# Side-chain swaps in a minibinder against a Nitrospirota OB-fold protein

The target is a Zn-ribbon domain-containing OB-fold protein from Nitrospirota. Its binding site spans strands, helices and loops, mixing hydrophobic side chains with polar groups.

Target sequence: MARKKKEPRPDVVPFEIPDRIEMNYRYSYGGISPFFRAIKEEANLLGSRCARCKKTYLPPRINCSQCYRPTKWVPLGNEGTVITCTTVYYATSRFFSKTPFVCAYIRVDGADTLLLQNIILDDVTQARPGIRVRALFRPERKGEMADFYFVPV

Starting binder sequence: GLSIEITINKRSGNRPREALDEIQKGLIIAFAQDEPLTITVYDGDEKILEVEATPDNNPEAVKKVLEILNS

Co-folded model of the target and the binder:
């Protein structure tokens, strides 16, 4: 079984280690980190809006796709409409498989773009374009897309 | 510019949520920076699909990926 974690050190002096990989990783997320932070800390969907073009992006964009001006953050609600969906089936042992799941492109109310996310249903045949859905956030969140999913309203 | 890519192996079919997580993360990162996302699917060592997802076509590109994973 897994090795125990390293023993803790009660008094650790800060030590800076250059790490090009970690610096690049942080830079890649810098412009959209508020989106992931809102998921983790607020259980909220944070879009980005171009004031000039009146277009709201979810997932967010750093700059408007039409006028290229920087966007501003705007909180959105948690309800939306399914635009397209696909049920994903994988061959699994019946002992370990409980249900297939649905992947959908959802237009969240207030957004002008589509968000790819899964829908959790008891009956996957109820997932169709046009149905209304609501985001549910897991109580323990890491700031990842897996922190939430959609269910029928 | 930067090439943003993800790789999915069909033989990991028992973990479909991990494939969705990678696709979602890739789309968000790439499109936030106005870049396409390249999605490559393998079956073991064999490349069986490569698509480029853009803001204009990504629902169709993702559908192709999901269909090959379902096959």
């Amino acid at each position: 079984m897994a090795r125990k974690k390293k023993e803790p050190r009660p008094d650790v002096v800060p030590f800076e280690i250059p790490d090009r990989i970690e610096m690049n990783y942080r830079y890649s997320y810098g412009g959209i980190s508020p989106f992931f932070r809102a998921i983790k800390e607020e259980a909220n969907l944070l879009g980005s809006r171009c004031a000039r073009c009146k277009k709201t992006y979810l997932p967010p964009r750093i700059n408007c796709s039409q006028c290229y001006r920087p966007t501003k953050w705007v909180p959105l609600g948690n309800e939306g409409t399914v635009i397209t969906c696909t049920t994903v089936y994988y061959a699994t042992s019946r002992f370990f498989s409980k249900t297939p799941f649905v992947c959908a492109y959802i237009r969240v109310d207030g957004a002008d773009t589509l968000l790819l996310q899964n829908i959790i249903l008891d009956d996957v045949t109820q997932a169709r374009p046009g149905i209304r859905v609501r985001a549910l956030f897991r109580p323990e969140r890491k700031g990842e897309m897996a922190d939430f999913y959609f269910v029928p309203v | 510019g930067l090439s943003i890519e993800i790789t999915i192996n069909k033989r990991s079919g028992n973990r479909p949520r991990e494939a969705l997580d990678e696709i979602q993360k890739g789309l968000i990162i790439a499109f936030a920076q106005d870049e396409p996302l390249t999605i490559t699917v393998y079956d073991g060592d064999e490349k069986i699909l490569e698509v480029e997802a853009t803001p204009d076509n990504n629902p169709e590109a993702v559908k192709k990926v999901l269909e090959i994973l379902n096959s």

The 71-residue binder meets the site mainly through two helices. Each variant carries one swap in the binder and is compared with the current lead, the best design so far. All structures and changes in binding are computed, not measured.

## 1. Ile28→Phe

Ile28, in the binder's first helix, rests against target Phe35, Phe36, Pro59 and Met145. With Ile28→Phe, predicted binding stays about where it was. The ring keeps these partners and adds target Ile32, Pro60 and Leu115 as the binder shifts. Isoleucine apparently covers this patch well enough, and it is retained.

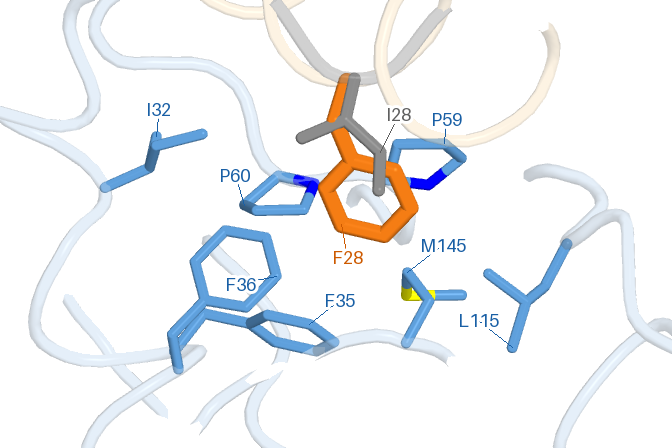
Ile28→Phe near target Phe35, Phe36 and Met145, with the old binder overlaid on the new pose (old side chain gray, new orange, target residues blue). Dashes in these pictures mark polar contacts in a single prediction; the text follows the consensus of the predictions, so the two can differ.

## 2. Gln24→Arg

First-helix Gln24 hydrogen-bonds to target Gln117 and the backbone of Leu116, and touches Met145. Gln24→Arg is predicted to weaken the interaction. Arginine bonds to target Gln117 and Asn118 but loses the backbone bond, while binder Leu20 leaves target Leu116 and Asn118. The shorter, neutral amide probably fits this spacing better.

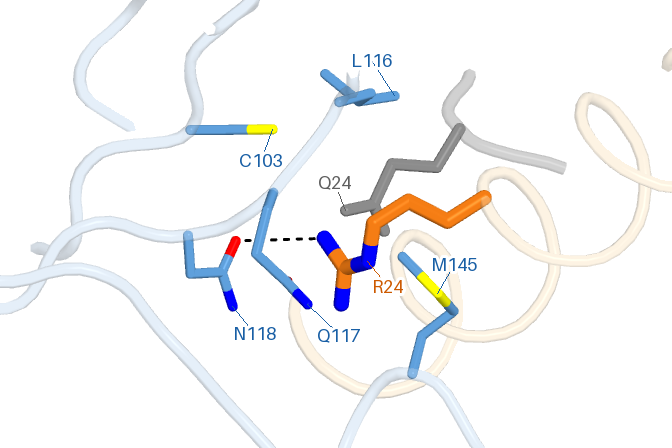
Gln24→Arg beside target Leu116, Gln117, Asn118 and Met145.

## 3. Ala32→Phe

Ala32, late in the first helix, touches target Ile32 and shares a backbone hydrogen bond with target Ile62. The computed verdict on Ala32→Phe is beneficial, and the variant becomes the current lead. Phenylalanine keeps the bond and contacts target Gly31, Ile32, Pro60, Arg61, Ile62 and Trp73. Its ring likely fills a largely hydrophobic pocket that a methyl group leaves open.

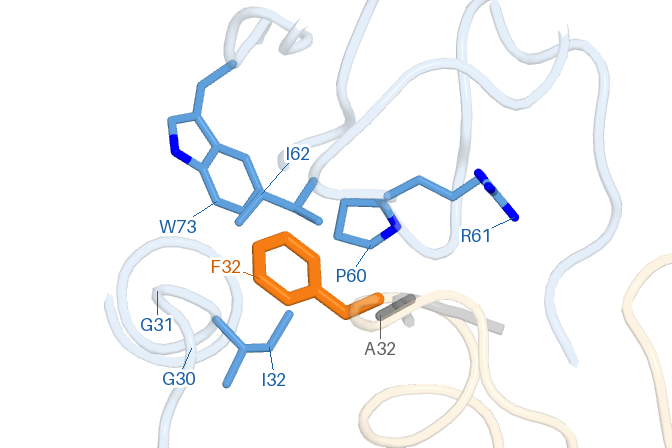
Ala32→Phe among target Ile32, Pro60, Ile62 and Trp73.

## 4. Glu18→Ile

Glu18, in the first helix, only grazes target Ile21. Against the current lead, the Glu18→Ile variant's predicted binding is roughly equivalent. Isoleucine finds no stable partner, suggesting that this position contributes little to the interface, and glutamate stays.

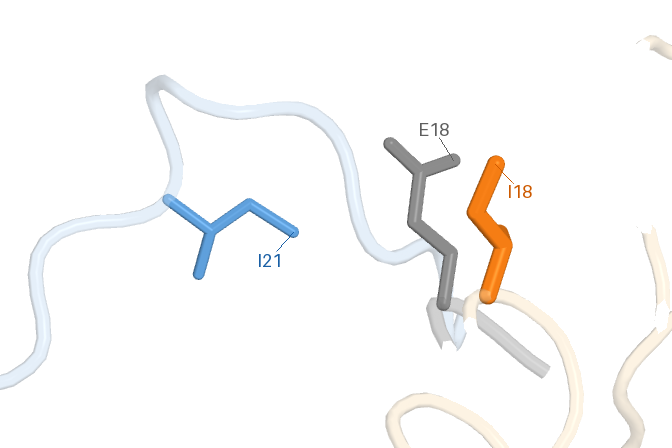
Glu18→Ile near target Ile21.

## 5. Phe32→Val

Binder Phe32 occupies the pocket around target Ile32, Ile62 and Trp73. With Phe32→Val, predicted binding gets far worse. Valine reaches only target Ile32 and Ile62, the backbone hydrogen bond disappears, and binder Asp34 no longer rests against target Arg61. A short, beta-branched side chain probably both underfills the pocket and disturbs the local backbone.

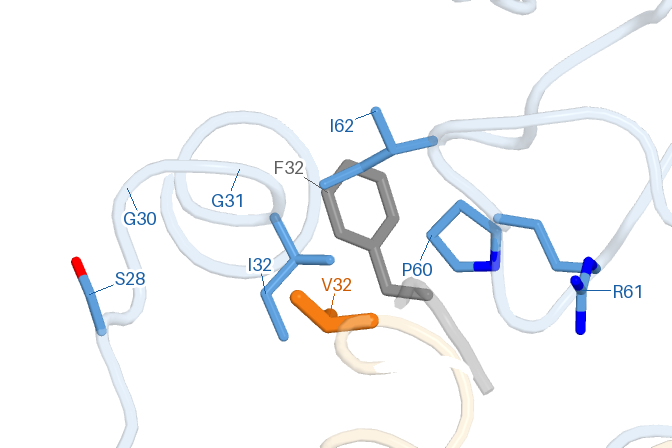
Phe32→Val among target Ile32, Pro60, Arg61 and Ile62.

## 6. Lys25→Arg

First-helix Lys25 lies against target Met23. Lys25→Arg is predicted to strengthen the interaction, and it joins Phe32 in the current lead. The new arginine merely brushes target Tyr27, but the binder shifts, and its Arg17 now hydrogen-bonds to target Gln117 and the Met145 backbone and touches Ala146. The benefit may therefore be indirect, since Arg25's own contacts do not explain it.

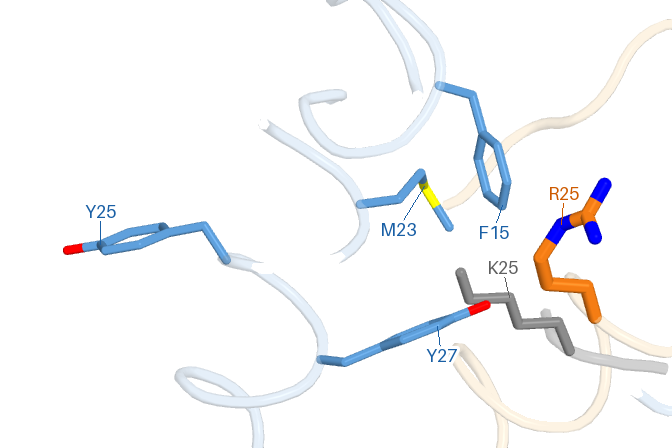
Lys25→Arg near target Phe15, Met23, Tyr25 and Tyr27.

## 7. Pro16→Leu

Pro16, early in the first helix, sits against target Tyr90 and Phe101. The computed verdict on Pro16→Leu is detrimental. Leucine trades both aromatic partners for target Val88, and binder Arg17 loses its hydrogen bonds and approaches the like-charged target Arg138. Proline's compact, rigid ring may suit the aromatic surface while positioning its neighbor.

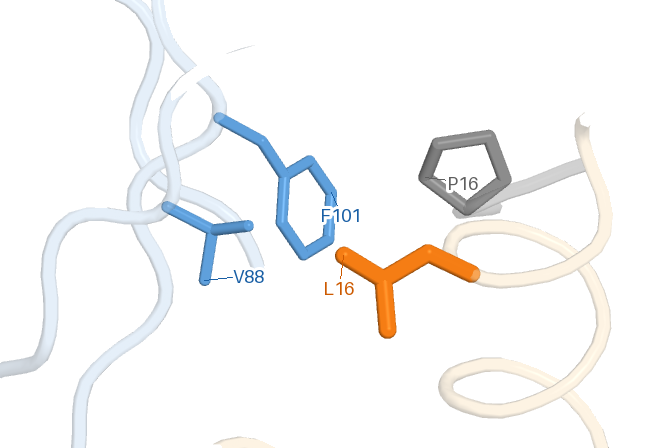
Pro16→Leu near target Val88 and Phe101, with the old binder overlaid on the new pose.

## 8. Pro59→Leu

Binder Pro59, in the second helix, contacts target Tyr105. Against the current lead, the Pro59→Leu variant's predicted binding is far worse. Leucine keeps Tyr105 and adds target Thr84, but binder Val62 leaves that tyrosine and binder Ile28 leaves target Met145. Replacing proline seems to unsettle the seating of both helices.

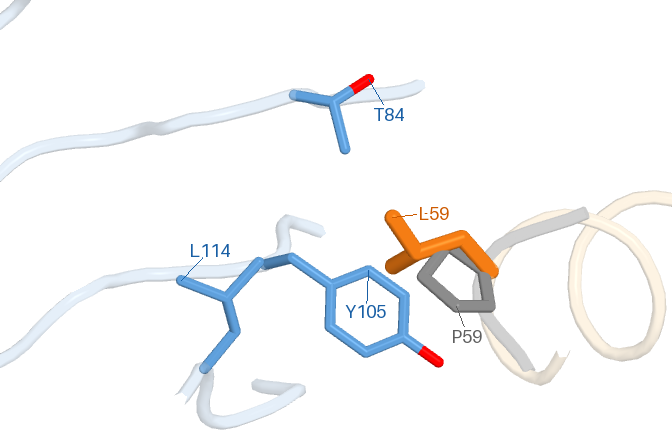
Pro59→Leu beside target Thr84, Tyr105 and Leu114.

## 9. Ile29→Leu

In the current lead, first-helix Ile29 leans on target Tyr27. With Ile29→Leu, predicted binding is essentially unchanged, so the swap is not kept. Leucine touches the same tyrosine, suggesting that either aliphatic shape serves. Binder Arg17 meanwhile exchanges its bond to the target Met145 backbone for one to Asn118.

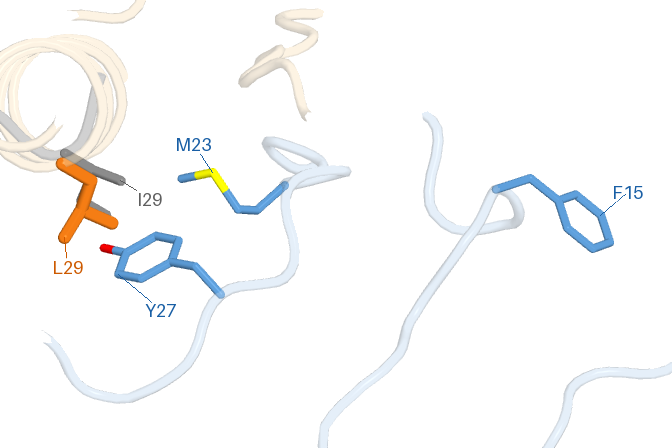
Ile29→Leu near target Phe15, Met23 and Tyr27.

## 10. Arg17→Glu

First-helix Arg17 hydrogen-bonds to target Gln117 and the Met145 backbone, and touches Ala146. Arg17→Glu weakens the modelled interaction. Glutamate only skims target Phe101, and binder Leu66 loses target Val88 and Cys103. A likely cause is that glutamate lacks arginine's reach and cannot donate a hydrogen bond to a backbone carbonyl.

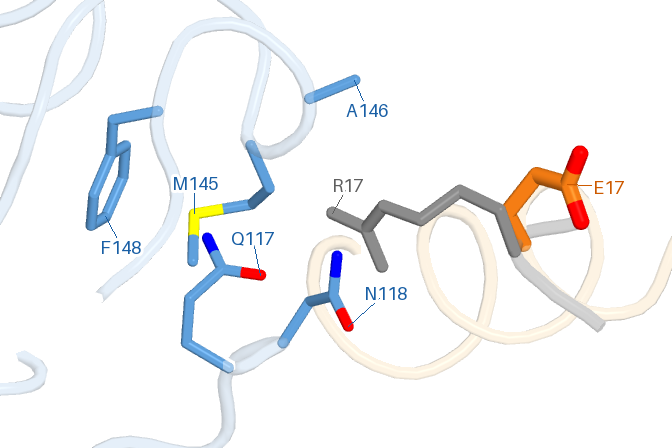
Arg17→Glu near target Gln117, Met145 and Ala146.

## 11. Pro55→Tyr

Pro55, in a binder loop, makes only glancing contact with target Arg61. The computed verdict on Pro55→Tyr is inconsequential, and proline stays. Tyrosine contacts target Tyr57, Pro59, Arg61 and Thr113, hydrogen-bonding to Thr113 and the Pro59 backbone. However, binder Arg17 loses its partners as the binder moves, so gains and losses may cancel.

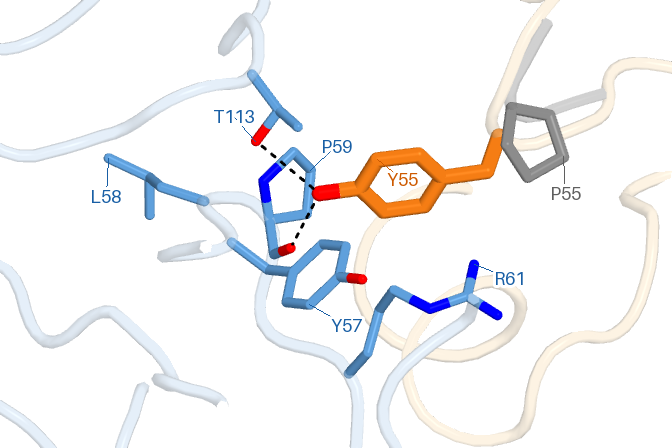
Pro55→Tyr beside target Tyr57, Pro59, Arg61 and Thr113.

## 12. Pro59→Lys

Binder Pro59 presents a small nonpolar ring to target Tyr105. Against the current lead, the Pro59→Lys variant is predicted to bind far worse. The binder cannot be placed reliably, so no contacts explain the result. Together with the leucine variant, it suggests that this position favors proline's compactness or rigidity.

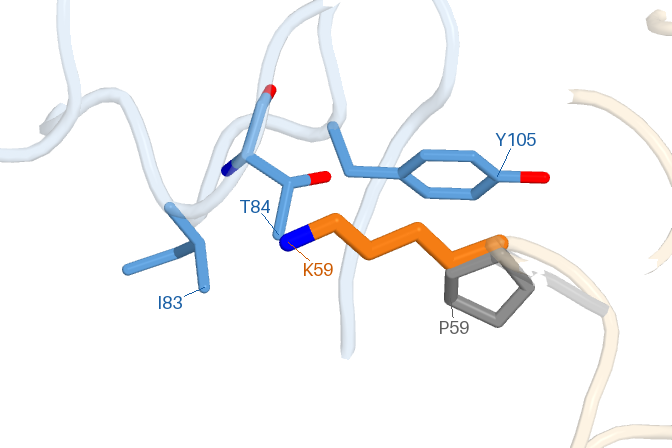
Pro59→Lys near target Ile83, Thr84 and Tyr105, with the variant overlaid on the earlier design's pose.

## 13. Phe32→Ala

Binder Phe32 now contacts target Gly30, Gly31, Ile32, Pro60, Arg61, Ile62 and Trp73. With Phe32→Ala, predicted binding gets worse. Alanine retains only the contact with target Ile32 and the backbone bond to Ile62. Because that bond survives, the loss points to the ring's packing, which still appears to matter with Arg25 in the binder.

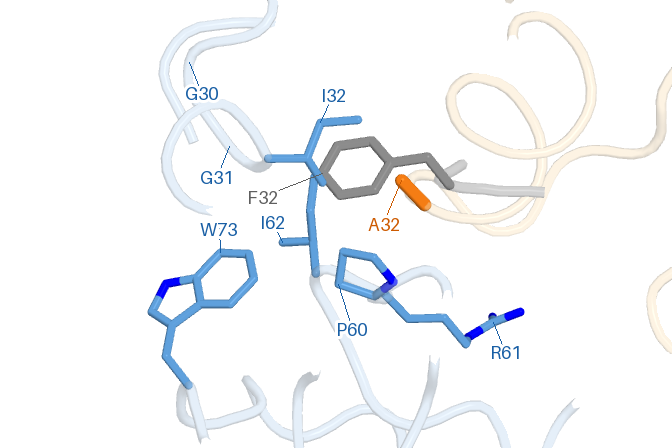
Phe32→Ala among target Ile32, Pro60, Ile62 and Trp73.

## 14. Phe31→Met

First-helix Phe31 has only marginal contact with target Pro60 and Arg61. Phe31→Met is predicted to weaken the interaction. Methionine is just as peripheral, so local contacts offer no explanation. The binder does shift and its Arg17 disengages, hinting at an indirect effect on helix placement.

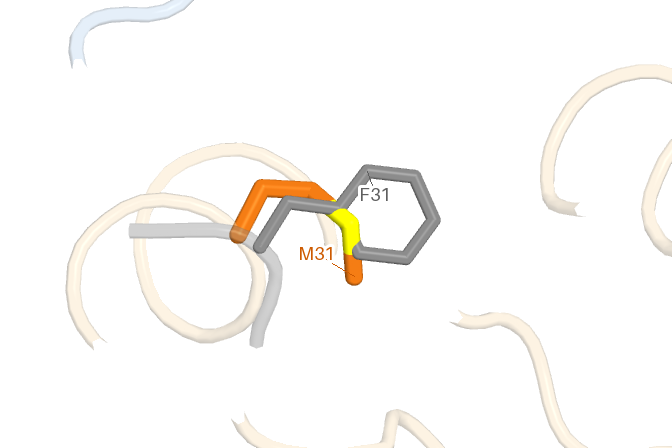
Phe31→Met, with no target residue near enough to be drawn.

## 15. Leu20→Trp

First-helix Leu20 nestles among target Phe101, Cys103, Leu116 and Asn118. The computed verdict on Leu20→Trp is detrimental. Tryptophan keeps only Phe101, binder Pro16 leaves target Tyr90, and binder Arg17 loses its hydrogen bonds. The indole is probably too bulky to let the helix lie close to these strands.

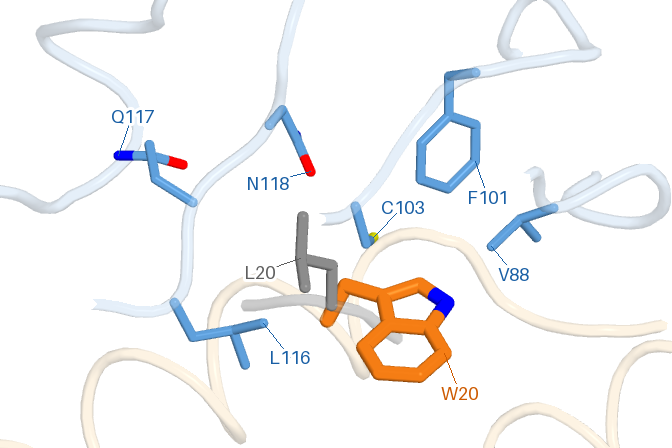
Leu20→Trp beside target Phe101, Cys103, Leu116 and Asn118.

## 16. Val62→Phe

Val62, in the binder's second helix, touches target Tyr105. Against the current lead, the Val62→Phe variant's predicted binding is far worse. Phenylalanine adds target Cys103 and Leu116, but the binder shifts and its Arg17 loses its partners. That loss also accompanies the neutral Pro55→Tyr swap, so it may not be the whole cause; the ring may also crowd a snug interface.

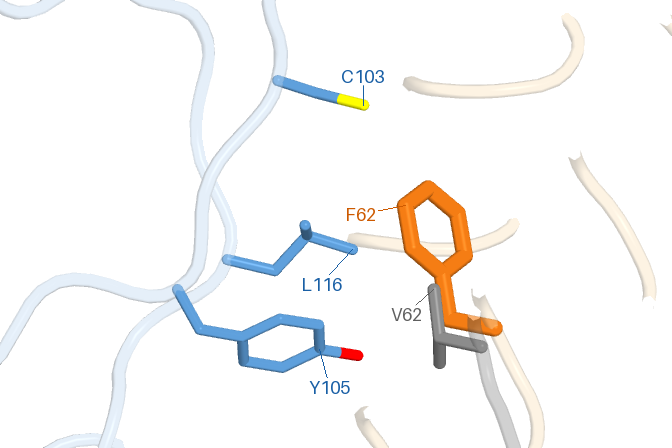
Val62→Phe beside target Cys103, Tyr105 and Leu116.

## The best design

The best design carries Lys25→Arg + Ala32→Phe. It is predicted to bind far better than the starting binder, and its interface is modelled with confidence.

Final binder sequence: GLSIEITINKRSGNRPREALDEIQRGLIIAFFQDEPLTITVYDGDEKILEVEATPDNNPEAVKKVLEILNS

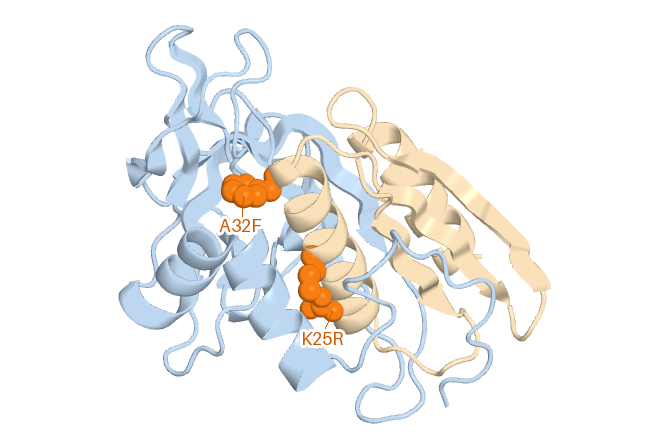
The final complex, with the target pale blue, the binder pale orange, and binder Arg25 and Phe32 as orange spheres.

## What this target wants from a binder

The predictions favor a hydrophobic first-helix face with a large aromatic residue at binder position 32, filling the pocket around target Ile32, Ile62 and Trp73. Along that face, they favor Pro16 against target Tyr90 and Phe101, and Leu20 against the target strands. Binder position 28 accepts isoleucine or phenylalanine, and position 29 isoleucine or leucine.

Among polar binder residues, they favor Gln24 and Arg17, which both hydrogen-bond to target Gln117 and nearby backbone. Binder Arg25 and Phe31 are also preferred, despite little direct contact. On the second helix, compact Pro59 and Val62 suit target Tyr105. Binder Asp34 forms a salt bridge with target Arg61, and binder Asn58, Leu66 and Asn70 extend the interface, but these positions are untested.

The predictions disfavor small side chains at binder position 32, aromatic bulk at 20 or 62, longer side chains in place of Pro16, Gln24 or Pro59, and an acid at 17. Added contacts alone do not ensure better predicted binding, particularly when they displace those already present.